Mutating a helical minibinder against UPF0122 protein GX044_04745

A phenylalanine stands out among the leucines that line this site on GX044_04745, a UPF0122 protein from Bacillota. The sequence used here may be just one domain of it.

Target: MLDQLNRVNLLYDIYGPLLTGRQQEVLRLYFSDNLSLGEIAAEYGISRQAVHDLIRRAVAAMEALESKLGLYSRFQYQQERLMEADQILSRPVLQEEDLARLRQLVRELRLKNEQ

Starting binder, 65 residues: MSPGGRERARRRKRRLEELFAQEMRDIQESAERIAKAGLEGAIRLQREAARRQNRTLDKVEEVLA

This is the structural model for those sequences.
Amino acid sequence: MLDQLNRVNLLYDIYGPLLTGRQQEVLRLYFSDNLSLGEIAAEYGISRQAVHDLIRRAVAAMEALESKLGLYSRFQYQQERLMEADQILSRPVLQEEDLARLRQLVRELRLKNEQ
Amino acid sequence: MSPGGRERARRRKRRLEELFAQEMRDIQESAERIAKAGLEGAIRLQREAARRQNRTLDKVEEVLA
């Protein structure tokens, strides 16, 4: 579950603007503001089960967008490779294996762009 | 390594640092534009970002050659 919580927050950063205002609000209340299902239920005047269903549907909407667009997956793939390149380039002197790794990172990024 | 060799290595390293730092900024800026776009706009902006990244990768490959 920590990975699931982090995934929802990252999906929200990308897909949040494509969600309805109600979906945005319920996700913000639950995942960002840490309100309980009961607290949200009281705020909306509905049952806890209905709040749980709202959250589940909002998360499913972001996952459906990700299955079609892959923007989160692509961003993470790029970030991992660019962070490794940055780490290599922080070394005072680059050895041949450092340059070879940078070349490989470039190939991986280019290949992803062809998908 | 000779003094000339060390200077060339430092210039290469600085150029690579510049290119990767710019690419990190460009990815973040692209993500922000995509997040503000509607669905069709997000698809178009992602394609534009990939083409721009490929141009930067061409420059990195030239430096690494």
């Amino acid at each position: 579950m920590l990975d699931q919580l982090n995934r929802v927050n990252l999906l929200y950063d990308i897909y949040g603007p494509l969600l309805t205002g109600r979906q945005q609000e319920v996700l913000r209340l639950y995942f960002s503001d840490n309100l309980s299902l009961g607290e949200i239920a009281a705020e909306y005047g509905i049952s806890r089960q209905a709040v749980h269903d709202l959250i589940r549907r909002a998360v499913a909407a972001m996952e459906a967008l990700e299955s079609k667009l892959g923007l989160y997956s692509r961003f993470q793939y790029q970030q991992e490779r660019l962070m490794e390149a940055d780490q290599i380039l922080s070394r005072p002197v680059l050895q041949e294996e450092d340059l070879a790794r940078l070349r490989q990172l470039v190939r991986e990024l280019r290949l992803k762009n062809e998908q | 390594m000779s003094p000339g060799g060390r200077e060339r290595a430092r210039r290469r390293k600085r150029r690579l640092e510049e290119l990767f730092a710019q690419e990190m900024r460009d990815i973040q800026e692209s993500a922000e534009r995509i997040a503000k776009a509607g669905l069709e706009g997000a698809i178009r902006l992602q394609r534009e970002a990939a083409r721009r990244q490929n141009r930067t990768l061409d420059k990195v490959e030239e430096v690494l050659a």

The binder lays two helices against the target. On the first, I27 and A31 meet that phenylalanine, target F75, while F20 sits among target L82, A85, L89 and L102. On the second, L57, V60 and L64 cover the stretch from target L102 to R110, and D58 and E61 form salt bridges with target R110.

Every structure here is a computed model, and every outcome is a prediction drawn from it, not a measurement. All mutations are in the binder, and each variant is made from and compared with the reference, meaning the best design so far.

Variant 1. Q53F is inferior by the score. Q53, on the second helix, hydrogen-bonds to target Q78 and N113, whereas the mutant cannot be placed reliably. A rigid ring without polar groups may fit poorly between those amides. The starting design remains the reference.

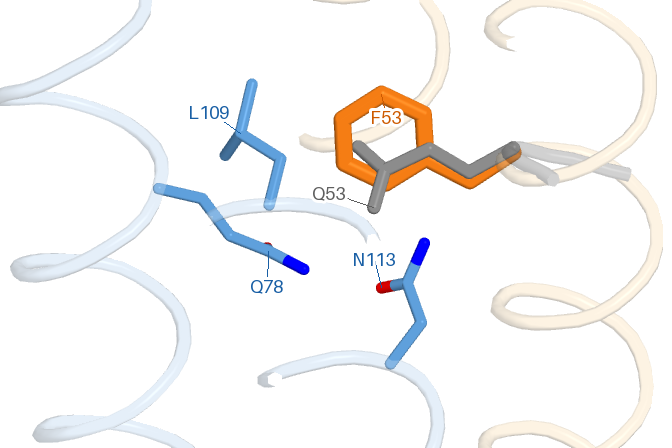
Q53F with target Q78, L109 and N113; in the close-ups, the old side chain is gray, the new one orange and target residues blue. These views use one predicted model apiece and draw its polar contacts as dashes; a bond that most other predictions lack is treated as absent in the text.

Variant 2. A35S is superior by the score and becomes the reference. Both alanine and serine at this first-helix position only graze target D13, I14 and P17. A small hydroxyl could suit a partly exposed edge, but the contacts do not explain the gain.

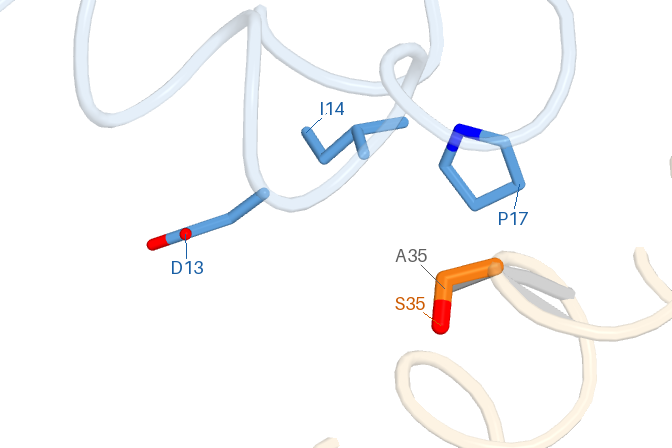
A35S beside target D13, I14 and P17.

Variant 3. G38M comes out far inferior by the score. G38 lies in the loop between the helices, just brushing target L18, and with methionine the complex has no dependable model. The turn may need glycine's backbone freedom, or lack room for a side chain. Glycine stays.

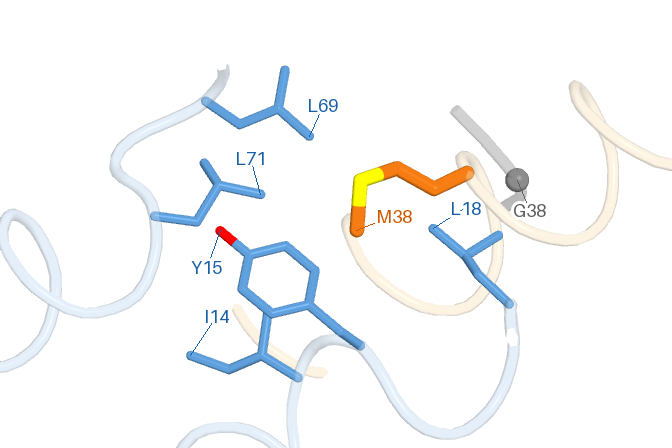
G38M with target I14, Y15, L18, L69 and L71.

Variant 4. By the score, D58E is far inferior, and it is dropped. The longer acid keeps the second-helix salt bridge to target R110 and adds packing against it, as does binder E61. Nothing in these contacts accounts for the loss.

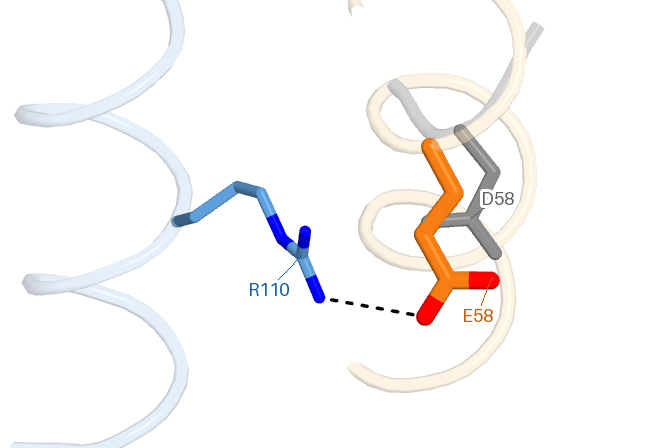
D58E next to target R110.

Variant 5. L64W is inferior by the score, so leucine stays. Near the binder's C-terminus, L64 rests on target L102 and R103, with a backbone hydrogen bond to the latter. Tryptophan also reaches target V106, but that bond disappears and binder V60 loses V106. The large ring seems to displace contacts that already work.

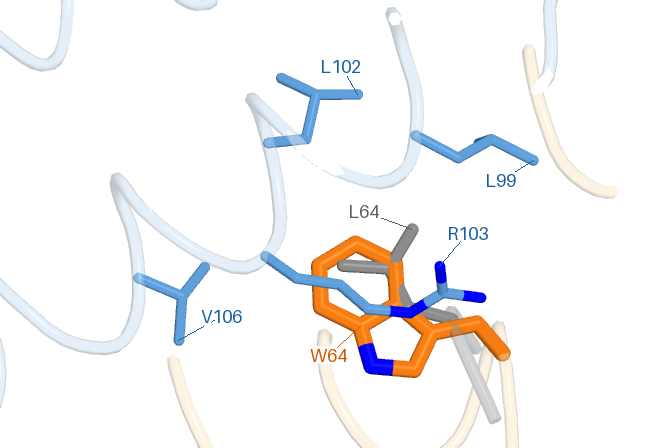
L64W among target L99, L102, R103 and V106.

Variant 6. E23W also proves inferior by the score and is set aside. E23, midway along the first helix, lies against target L82. Tryptophan keeps that contact and extends to target L109, so touching more hydrophobic surface is not enough here. Its bulk may be awkward to accommodate.

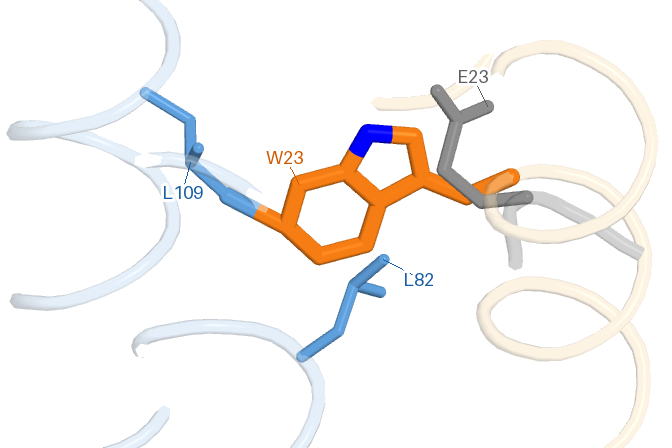
E23W with target L82 and L109.

Variant 7. With I43L, the design is inferior by the score. Either isomer packs against target L69 from the second helix. The difference may lie in side-chain shape, though the contacts do not show it. I43 is retained.

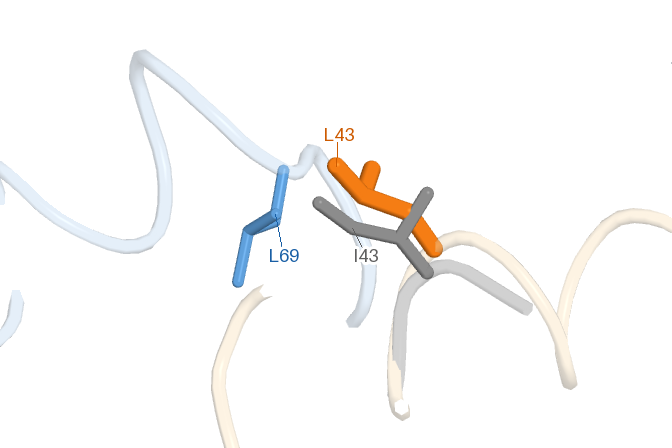
I43L against target L69.

Variant 8. I43R is likewise inferior by the score and is discarded. Arginine still touches target L69, while binder Q46 gains a hydrogen bond to that residue's backbone and loses its packing on target R74. With both a hydrophobic and a charged replacement falling short, isoleucine's branched shape may be what suits this spot.

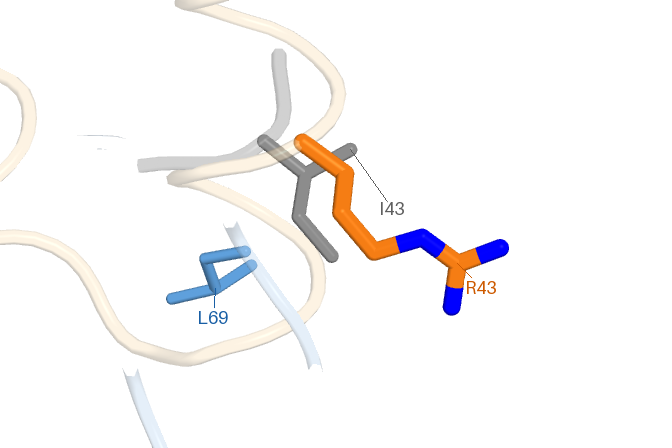
I43R against target L69.

Variant 9. E23Q with A50R is superior by the score, and both enter the reference. Q23 keeps the contact with target L82 without the negative charge. R50, on the second helix, touches target N113 as alanine did and adds a hydrogen bond to the backbone of target Q115, though it approaches the like charge of target R74. Binder I27 loses target L82, and Q46 loses target R74. This comparison cannot divide the credit between the mutations.

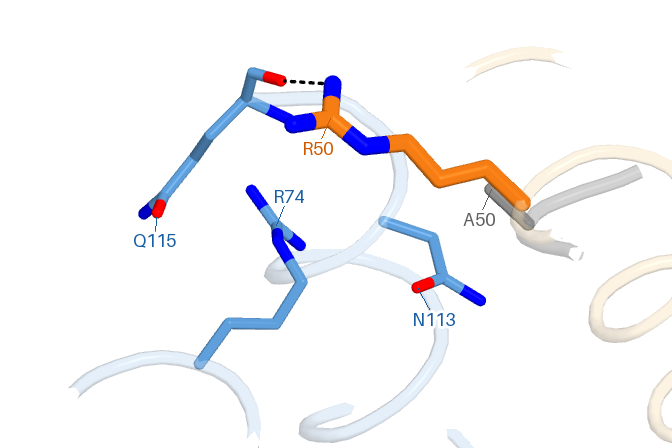
A50R, one of the pair, with target R74, N113 and Q115.

Variant 10. Q53M leaves the score essentially unchanged, and Q53 stays. Methionine trades the hydrogen bonds to target Q78 and N113 for packing on target Q78 and L109. Binder M24 picks up target D86, and I27 regains target L82. Flexible packing can apparently replace the bonds, which phenylalanine did not manage.

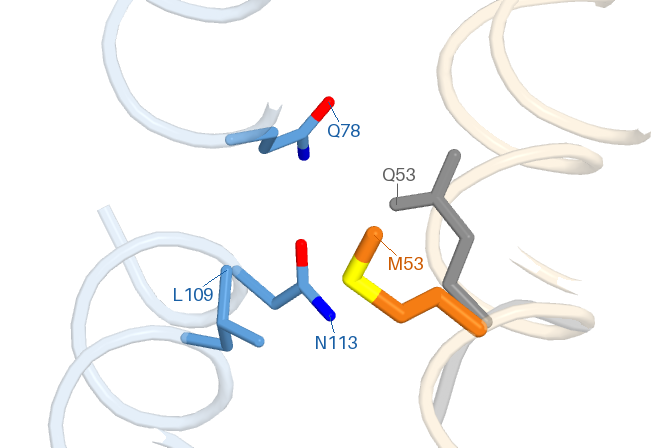
Q53M with target Q78, L109 and N113.

Variant 11. E17S is about level by the score and is not adopted. Glutamate on the first helix leans on target L89, which serine hardly reaches, and binder K13 loses target P92. These contacts seem to contribute little.

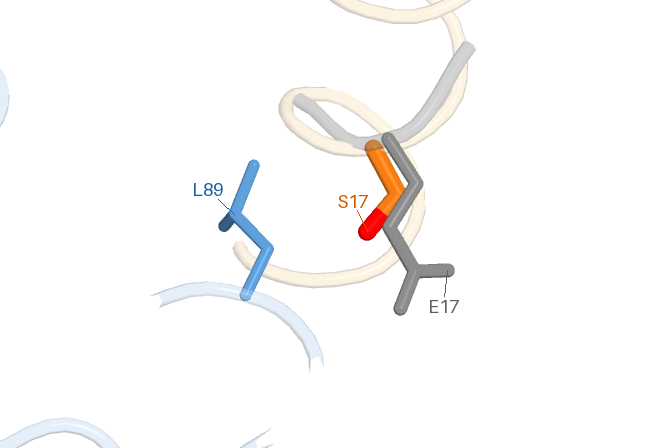
E17S near target L89.

Variant 12. A37V plus R50D is far inferior by the score, and neither is kept. Loop residue 37 only skims target L18, before and after. D50 forms a salt bridge with target R74 and still touches target N113, but gives up the bond to target Q115. Binder Q46 regains target R74, while I34 loses target L71 and Q53 loses its bond to target N113. An attractive charge pair does not ensure a better design, although either mutation could be responsible.

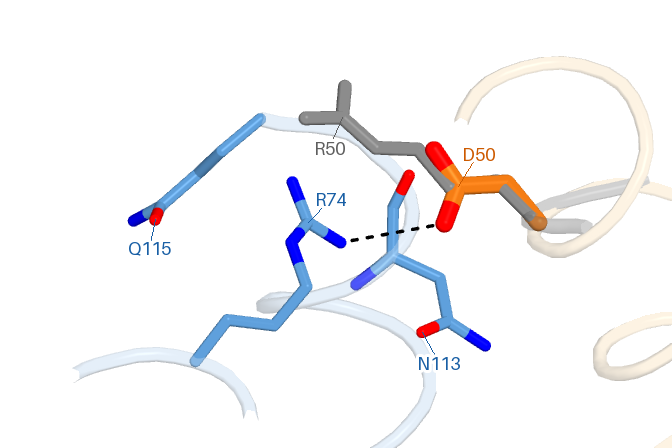
R50D, one of the pair, with target R74, N113 and Q115.

Variant 13. Combining A37M and L64V gives a design far inferior by the score, leaving the reference as it is. M37 still makes scant contact with target L18. The shorter V64 holds target R103 but no longer reaches target L102, and binder E61 loses target V106. Thinner packing is a plausible cause, but so is enlarging residue 37, a feature shared with variant 12.

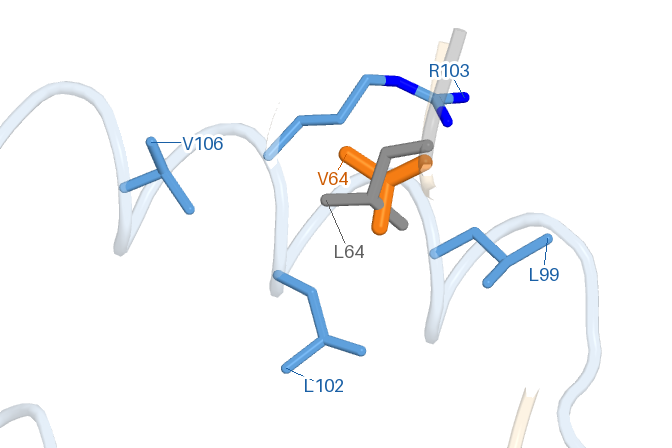
L64V, one of the pair, among target L99, L102, R103 and V106.

Variant 14. R50A with Q53M roughly ties the reference by the score and is not carried forward. Alanine removes both the bond to target Q115 and the proximity to target R74's charge, while M53 again packs on target Q78 and L109. Binder I27 and Q46 regain target L82 and R74, respectively, and I34 and S35 lose target L71 and I14. Since Q53M alone was also neutral, R50 looks dispensable, at least alongside methionine.

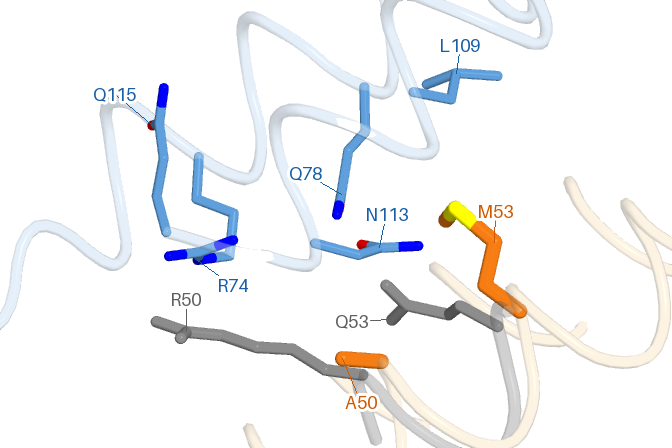
Q53M and R50A with target R74, Q78, L109, N113 and Q115.

Variant 15. Q23K is far inferior by the score, so glutamine remains. Q23 packs on target L82, but the lysine variant yields no trustworthy arrangement of the complex. A positive charge may be unwelcome beside this hydrophobic patch.

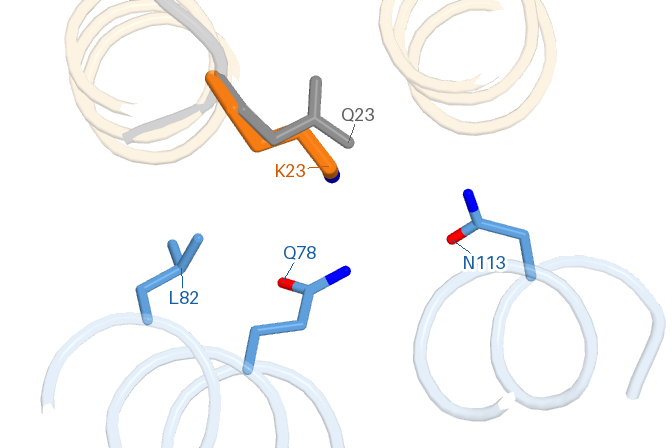
Q23K with target Q78, L82 and N113.

Variant 16. Q23L and I27V together make no real difference to the score, and the reference stands. L23 keeps target L82, and the smaller V27 holds target F75 and Q78 while also touching L82. Uncharged, medium-sized side chains appear acceptable at both positions.

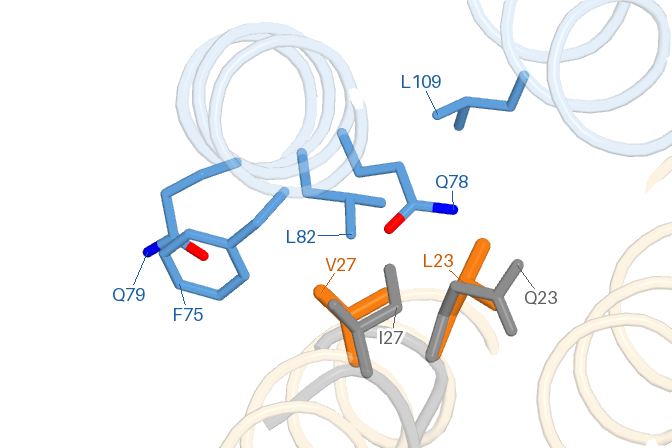
I27V and Q23L with target F75, Q78, Q79, L82 and L109.

Variant 17. The pair I27T and S35L is far inferior by the score and is rejected. T27 still meets target F75 and Q78, and L35 packs on target I14, as S35 does in the current reference. Binder Q46 loses target L71. Threonine is about valine's size, so its hydroxyl beside the aromatic ring is one suspect. Crowding by L35 is another.

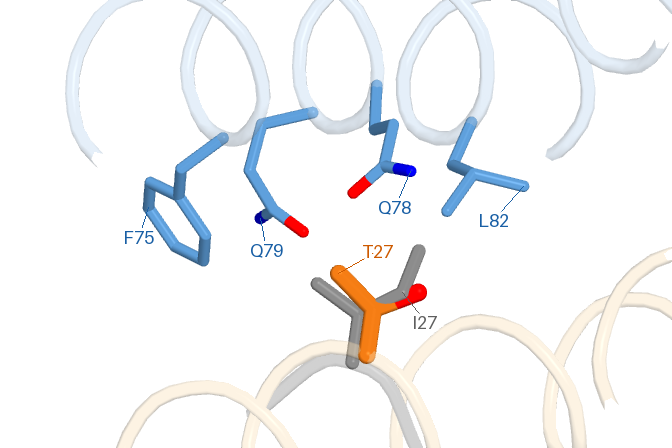
I27T, one of the pair, with target F75, Q78, Q79 and L82.

Variant 18. D58E, now on the reference containing Q23 and R50, is about even by the score and is not kept. As in variant 4, the salt bridge to target R110 persists, and E58 and E61 both gain packing on it. The earlier penalty may therefore depend on the background or reflect variability in the prediction.

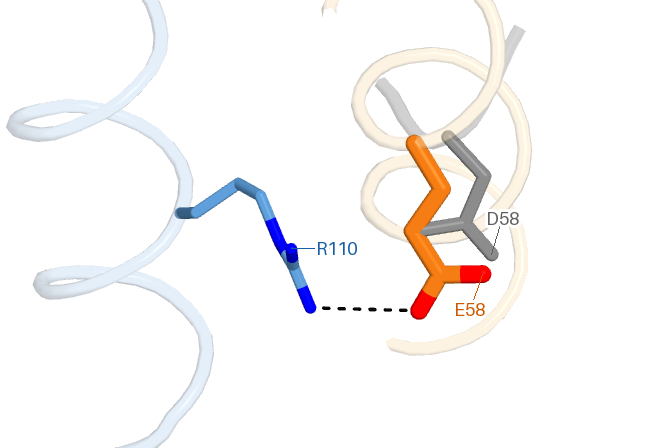
D58E next to target R110.

Variant 19. A42K is far superior by the score and becomes the reference. Alanine, early in the second helix, scarcely reaches target L69. Lysine packs on target L18 and L71 and hydrogen-bonds to the backbone of target I14. Binder L39 gains target L18, while S35 loses I14. Lysine's build probably explains the gain: its hydrocarbon stem can lie along the leucines while its amine reaches a backbone carbonyl.

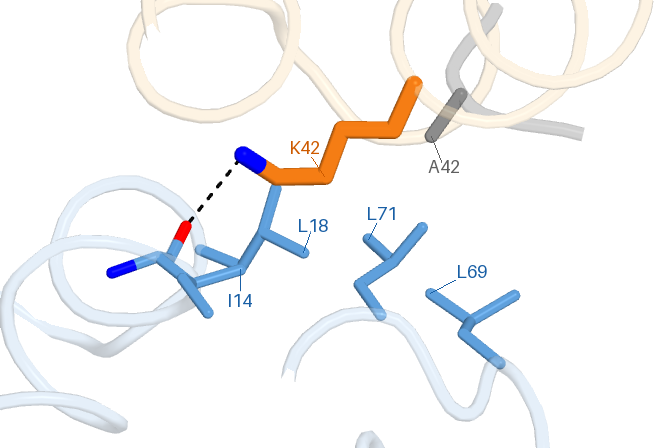
A42K with target I14, L18, L69 and L71.

The best design overall is variant 19, which carries E23Q, A35S, A42K and A50R. It is far superior to the starting binder by the score, and its interface is predicted with confidence.

Final binder: MSPGGRERARRRKRRLEELFAQQMRDIQESAERISKAGLEGKIRLQREARRRQNRTLDKVEEVLA

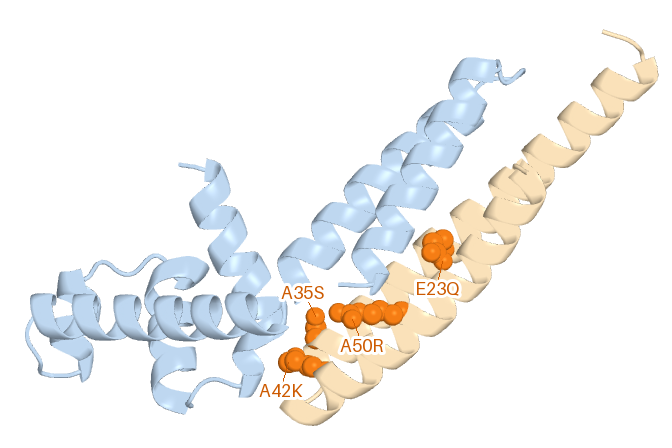
The whole final complex, with the target pale blue, the binder pale orange and side chains that differ from the start as orange spheres.

For this target, the predictions favor a hydrophobic middle with polar contacts around it. Binder F20, M24, I27, L57, V60 and L64 cover the surface running from target F75 and L82 to V106 and L109. K13 bonds to the backbone of target L89 and R91, and the acids at 58 and 61 pair with target R110. Many of these positions were never mutated, so their roles rest on the models alone.

The clearest predicted gain comes from lysine at binder position 42, reaching target I14, L18 and L71. Elsewhere in the binder, the predictions favor serine at 35, glycine at 38, isoleucine at 43 and leucine at 64. Position 23 appears to suit an uncharged residue of moderate size, and 53 accepts glutamine or methionine. Arginine at 50 is compatible but not shown to be necessary.

They argue against the aromatics tried at 23, 53 and 64, lysine at 23 and methionine at 38. Larger residues at 35 or 37, threonine at 27, aspartate at 50 and valine at 64 also deserve caution, although each was tested only as part of a pair.